# Editing a nanobody against a PilZ domain protein

The target is a PilZ domain-containing protein from Spirochaetia, and the sequence may cover just one domain. The binding site lies mostly on beta strands and combines charged, polar and hydrophobic side chains.

Target sequence: MGGGSRNREDNLSQEKRQHPRLPFKRQLTIFAESPQLKKTIEYDATGINLSRGGILLSSRADFAEGTRCTLTFHDVNESTVSRTGIIRRVQTPPDMNLPEPEHLYGIEFDDLISEEALATMIGTTS

The binder is a 125-residue nanobody, and its starting sequence is: QVQLQESGGGTVQPGGSLKLSCSAAPELARRLRVWGWFRQAPGQEREFVAGIFWRSGVTYYADSVKGRFTISRDNAMNAVYLQMNSVKAEDTAVYYCAAAPRAILSSDEEDFDYWGQGTQVTVSS

Numbering runs sequentially along each chain, without an antibody numbering scheme. The site comprises target strand residues Thr29, Phe31, Lys39 to Glu42, Asp44, Thr70, Thr72 and His74, plus Leu37 in a loop. The nanobody initially meets it through the CDR2 and CDR3 loops.

All structures and binding effects here come from prediction rather than measurement. Each candidate is made from the best design so far and compared with it.

## p.Arg55His

Binder Arg55, in CDR2, forms a salt bridge with target Asp44. What happens with histidine there?

Predicted affinity is about unchanged, and the edit is not kept. His55 only grazes target Glu42 and Asp44, which suggests that this salt bridge is dispensable.

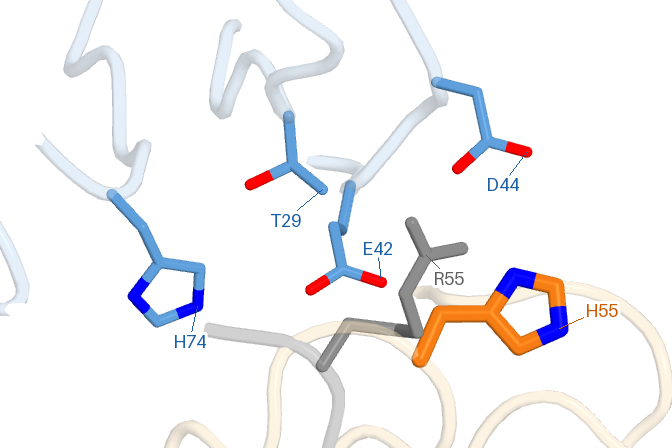
Binder p.Arg55His near target Thr29, Glu42, Asp44 and His74, with the old side chain gray, the new one orange and target residues blue. Dashes in these pictures mark polar contacts in a single prediction; the text counts only contacts that most of the models share.

## p.Ser56Asp

Binder Ser56, in CDR2, hydrogen-bonds to target Glu42 and rests against Phe31 and Thr72. How does aspartate compare?

Predicted affinity falls sharply, so serine stays. The candidate has no reliable modelled placement. Aspartate probably replaces a hydrogen-bond donor with a charge that repels Glu42.

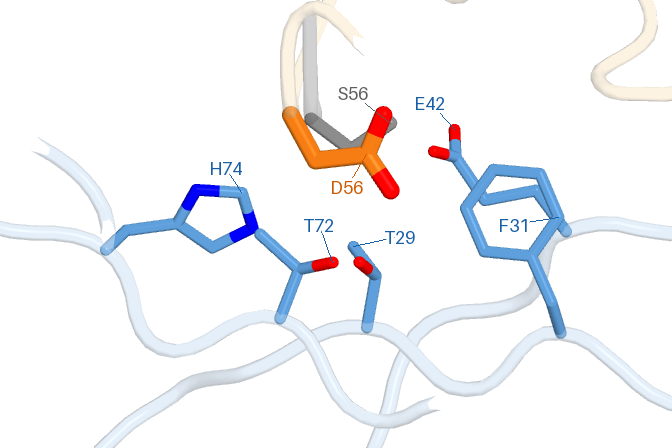
Binder p.Ser56Asp, overlaid on the earlier pose, near target Phe31, Glu42 and Thr72.

## p.Ile104Met

In CDR3, binder Ile104 lies against target Lys39. What does methionine do here?

The edit is expected to hurt and is dropped. Met104 only brushes target Leu37, Lys39, Thr40 and Ile41. Its flexible, unbranched chain may settle less snugly than isoleucine against the hydrocarbon stem of Lys39.

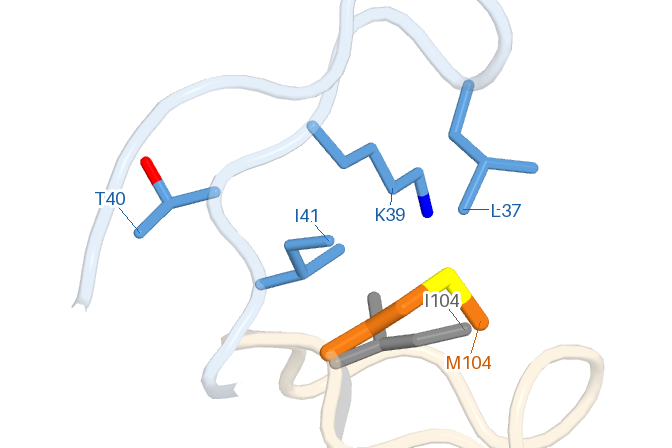
Binder p.Ile104Met beside target Leu37, Lys39, Thr40 and Ile41.

## p.Val58Pro and p.Asp111Ser

Binder Val58, in CDR2, contacts target Phe31, while Asp111, in CDR3, forms a salt bridge with target Lys39. What follows from proline and serine in their places?

The pair is expected to reduce affinity greatly and is discarded. No dependable complex emerges. Proline could distort the backbone and serine gives up the charge pairing, but this candidate cannot separate the two effects.

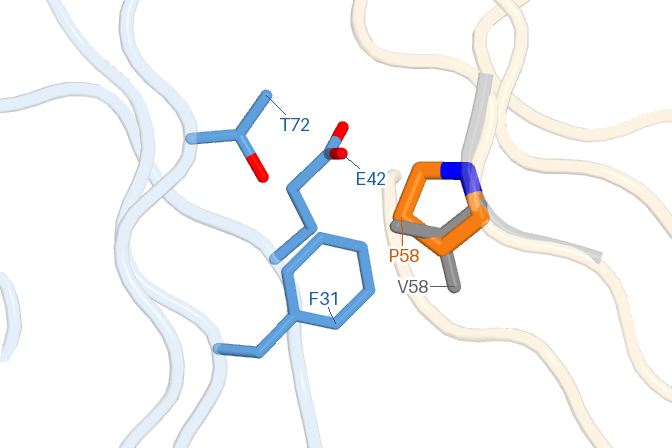
Binder p.Val58Pro, overlaid on the earlier pose, near target Phe31, Glu42 and Thr72.

## p.Ala103Ile

Binder Ala103, in CDR3, sits against target Glu42, and their backbones share a hydrogen bond. What is the effect of isoleucine?

Predicted affinity falls steeply, and alanine remains. The binder's position becomes uncertain. Backbone pairing holds the chains close, probably leaving little room for a branched side chain.

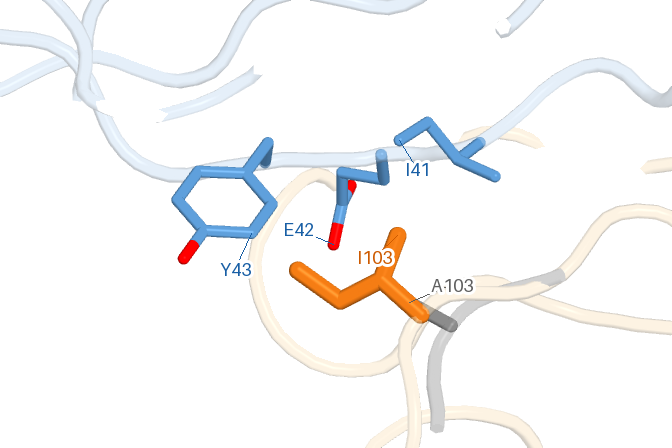
Binder p.Ala103Ile, overlaid on the earlier pose, beside target Ile41, Glu42 and Tyr43.

## p.Ile104Val and p.Asp111Thr

Binder Ile104 and Asp111 both meet target Lys39, through packing and charge respectively. How do valine and threonine fare?

Together they are expected to hurt badly, and neither is kept. The model finds no convincing arrangement. A shorter hydrophobic group and a lost charge could each loosen the hold on Lys39.

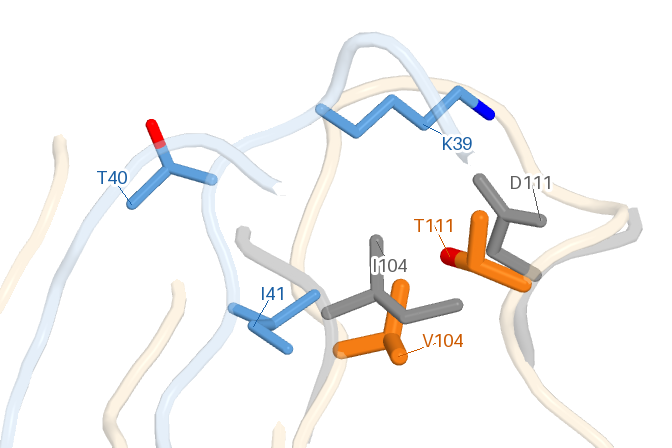
Binder p.Ile104Val and p.Asp111Thr, overlaid on the earlier pose, near target Lys39, Thr40 and Ile41.

## p.Ser107Thr and p.Asp108Ser

In CDR3, binder Ser107 has no lasting target contact, and Asp108 only skims target Lys39. What comes of threonine and serine here?

Predicted affinity rises, and this candidate becomes the best design so far. Neither new residue contacts the target steadily, so their contacts do not explain the gain, and neither edit can be credited alone. An effect on loop shape is possible: binder Ile104 now also reaches target Leu37.

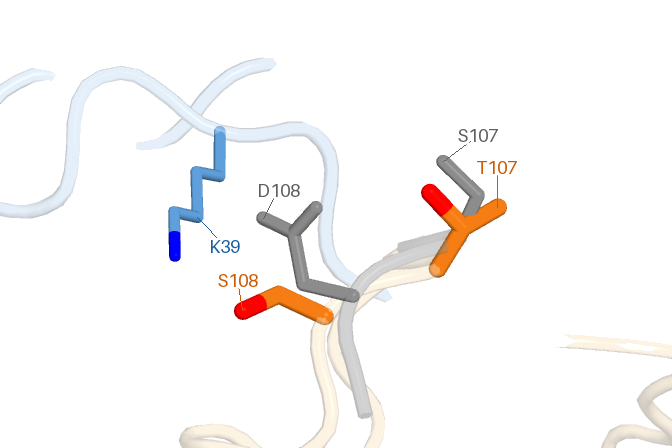
Binder p.Ser107Thr and p.Asp108Ser, shown with target Lys39.

## p.Phe53Asn and p.Ile104Thr

Binder Phe53, in CDR2, presses against target Phe31 and Glu42, and Ile104 against Leu37 and Lys39. What if they become asparagine and threonine?

A large fall in predicted affinity follows, and both edits are dropped. The complex cannot be modelled with confidence. Both swap hydrophobic bulk for smaller polar groups, so lost packing at either position is a plausible cause.

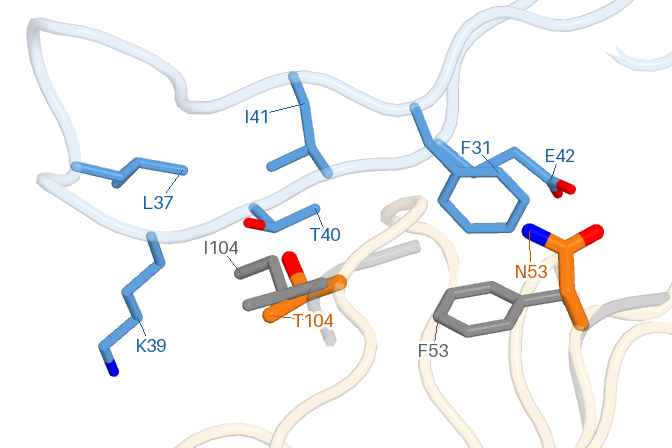
Binder p.Phe53Asn and p.Ile104Thr, overlaid on the earlier pose, near target Phe31, Leu37, Lys39 and Glu42.

## p.Val58Trp and p.Ile104Glu

Binder Val58 touches target Phe31, and Ile104 lies against target Leu37 and Lys39. What do tryptophan and glutamate bring?

This candidate is expected to reduce affinity and is set aside. Trp58 still meets Phe31, while Glu104 keeps the Lys39 contact and adds a salt bridge to it but loses Leu37. Binder Ser56 also gains a backbone hydrogen bond to target Glu42. The new bonds may not repay the lost hydrophobic contact, or tryptophan may fit awkwardly.

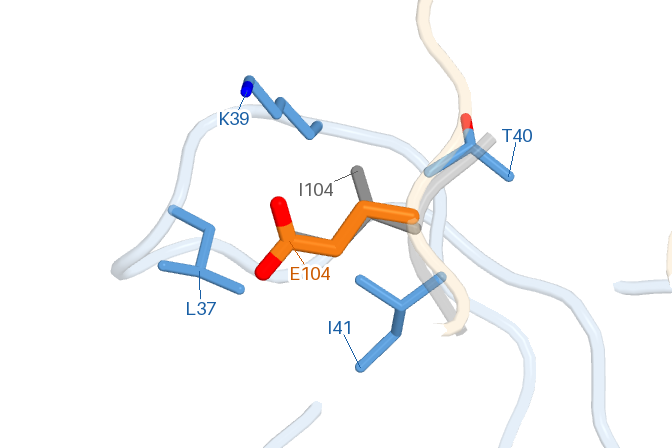
Binder p.Ile104Glu beside target Leu37, Lys39, Thr40 and Ile41.

## p.Asp111Asn

Binder Asp111 pairs its charge with target Lys39. How does asparagine, similar in shape but neutral, compare?

Predicted affinity falls sharply, so aspartate stays. No trustworthy binding geometry is found. Because this lone edit largely preserves size, it points to the negative charge as important. The earlier candidates with serine or threonine here fit that reading.

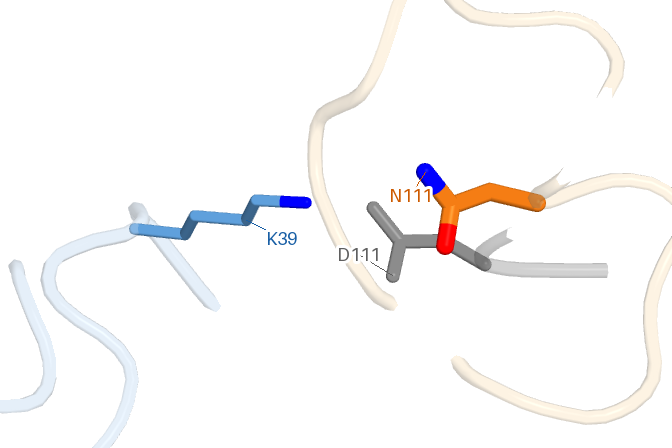
Binder p.Asp111Asn, shown with target Lys39.

## p.Ser56Arg and p.Val58Phe

Binder Ser56 now hydrogen-bonds to target Glu42 and touches Thr72, while Val58 meets target Phe31. What happens with arginine and phenylalanine?

The combination is expected to hurt severely and is not carried forward. Its placement on the target is unresolved. Arginine could in principle pair with Glu42, but either larger side chain may crowd CDR2 against the strands.

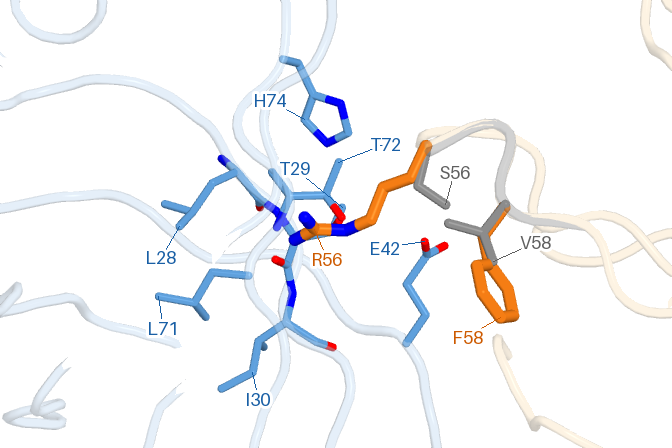
Binder p.Ser56Arg and p.Val58Phe, overlaid on the earlier pose, near target Thr29, Glu42, Thr72 and His74.

## p.Leu105Asp

Binder Leu105, in CDR3, lies against target Thr40 and shares a backbone hydrogen bond with it. What does aspartate do there?

The edit is expected to reduce affinity greatly, and leucine is retained. The model gives no reliable docking. Aspartate has the same backbone groups, so the likely problem is a charged side chain replacing a hydrophobic one.

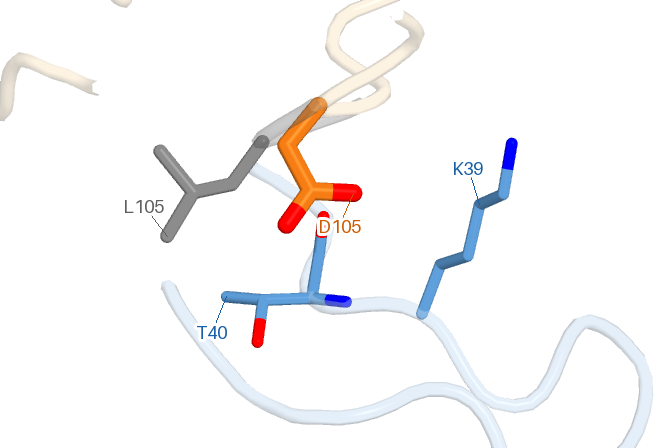
Binder p.Leu105Asp beside target Lys39 and Thr40.

## p.Arg55Tyr

What if tyrosine replaces binder Arg55, the salt-bridge partner of target Asp44?

Predicted affinity falls a long way, and arginine stays. Tyr55 rests against target Thr29 with no salt bridge, and binder Ile104 loses its contact with target Leu37. Histidine gives up the same bridge at little predicted cost, so the likelier cause is the larger rigid ring shifting how the binder sits.

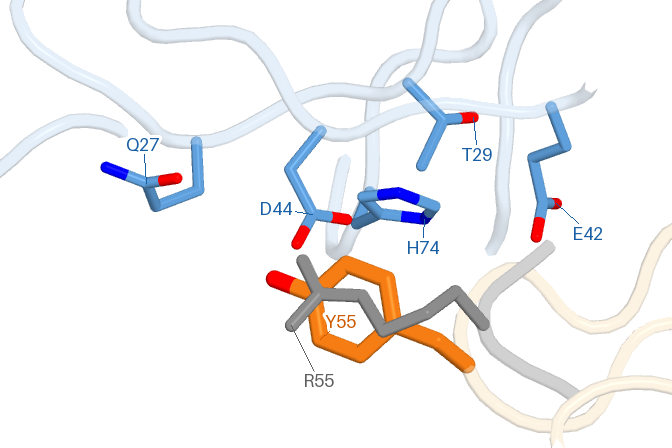
Binder p.Arg55Tyr near target Gln27, Thr29, Glu42, Asp44 and His74.

## p.Ser56Val and p.Ile104Thr

Binder Ser56 contacts target Glu42 and Thr72, and Ile104 contacts target Leu37 and Lys39. How does the design respond to valine and threonine?

These edits are expected to hurt considerably, and both are left behind. No well-defined complex results. Valine lacks a hydroxyl to offer Glu42, and threonine provides less hydrophobic surface than isoleucine; either could be responsible.

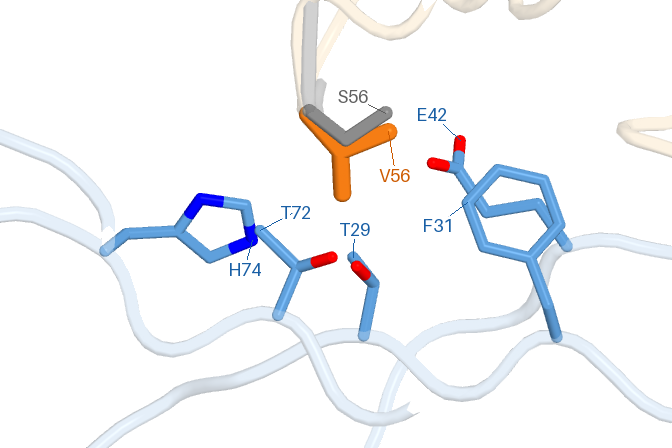
Binder p.Ser56Val, overlaid on the earlier pose, near target Phe31, Glu42 and Thr72.

## p.Leu105Arg and p.Ser106Arg

Binder Leu105 meets target Thr40 through packing and a backbone hydrogen bond, while its CDR3 neighbour Ser106 has no persistent target contact. What does arginine at both positions do?

Predicted affinity falls heavily, and the candidate is discarded. Its binding orientation is uncertain. Losing leucine's packing may be enough, as the aspartate edit suggests, though added positive charge near target Lys39 could contribute.

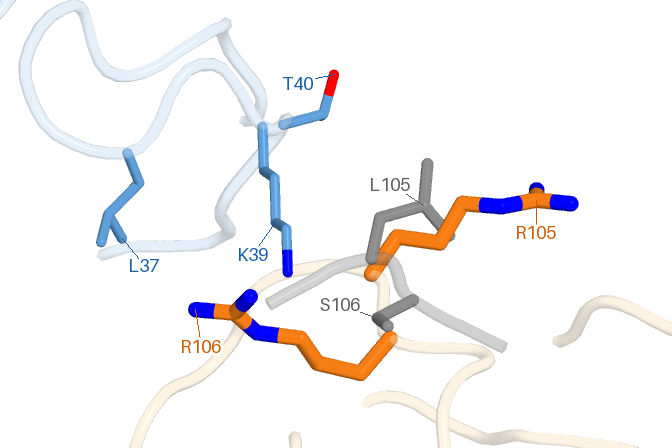
Binder p.Leu105Arg and p.Ser106Arg, overlaid on the earlier pose, near target Leu37, Lys39 and Thr40.

## p.Val58Ile

Binder Val58 leans on target Phe31. What is the effect of isoleucine, one carbon larger?

The edit is expected to enhance affinity, and this candidate becomes the best design so far. Ile58 keeps the Phe31 contact, probably filling the space a little better while preserving valine's branched shape. Proline and the aromatic residues appear here only alongside other edits, so their own effects remain unknown.

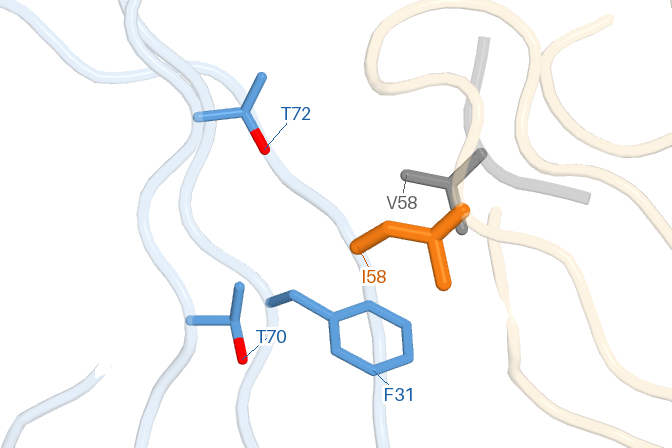
Binder p.Val58Ile near target Phe31, Thr70 and Thr72.

## p.Ala103Trp

Binder Ala103 nestles against target Glu42, backbone bonded to backbone. How does tryptophan fare there?

It is expected to hurt greatly, so alanine stays. The model cannot place the binder with confidence. As with isoleucine, extra bulk probably obstructs the close approach that backbone pairing needs.

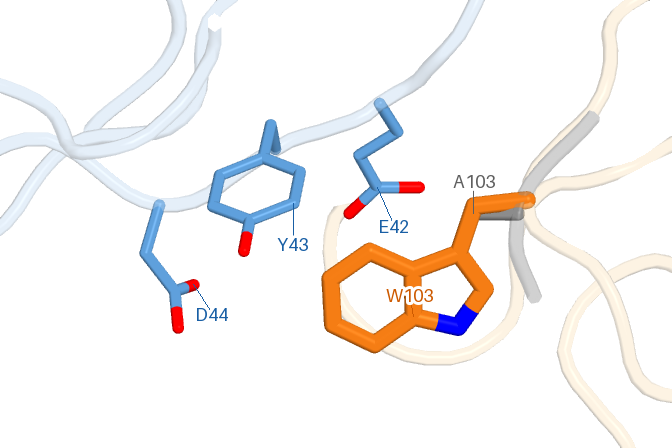
Binder p.Ala103Trp, overlaid on the earlier pose, beside target Glu42, Tyr43 and Asp44.

## The resulting design

The best design overall carries p.Val58Ile, p.Ser107Thr and p.Asp108Ser. Its predicted affinity is far above that of the start, and its interface is modelled with confidence.

Final sequence: QVQLQESGGGTVQPGGSLKLSCSAAPELARRLRVWGWFRQAPGQEREFVAGIFWRSGITYYADSVKGRFTISRDNAMNAVYLQMNSVKAEDTAVYYCAAAPRAILSTSEEDFDYWGQGTQVTVSS

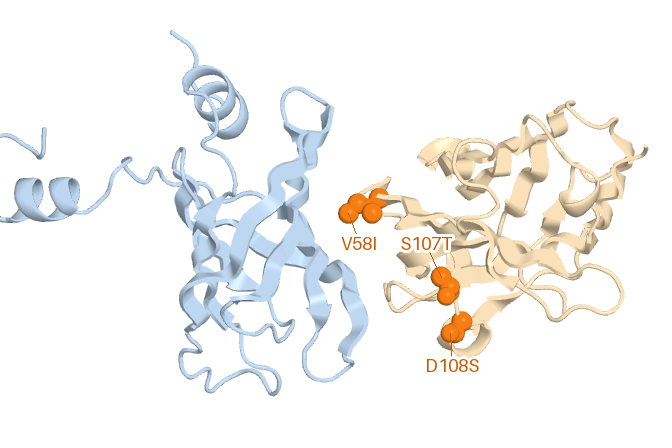
The whole final complex, with the target pale blue, the binder pale orange and side chains that differ from the start as orange spheres.

## What this target wants from a binder

The predictions favor a CDR3 whose backbone pairs with target Thr40 and Glu42. That stretch suits a small alanine at binder position 103, isoleucine at 104 against target Leu37 and Lys39, and hydrophobic leucine at 105. A negative charge at binder 111 complements target Lys39. Threonine at 107 and serine at 108 are favored as a pair, without steady target contacts.

In CDR2, the favored design sets Phe53 and Ile58 against target Phe31, although Phe53 is never tested alone. The small hydroxyl-bearing Ser56 hydrogen-bonds to target Glu42 and touches Thr72. Binder Arg55 touches target Thr29 and joins Arg33 of CDR1 in forming salt bridges with target Asp44, though histidine at 55 does about as well in the earlier comparison.

The predictions argue against bulk at binder 103, methionine at 104, charge at 105, a neutral residue at 111, aspartate at 56 and tyrosine at 55. They favor preserving the close-fitting core while making modest changes around it.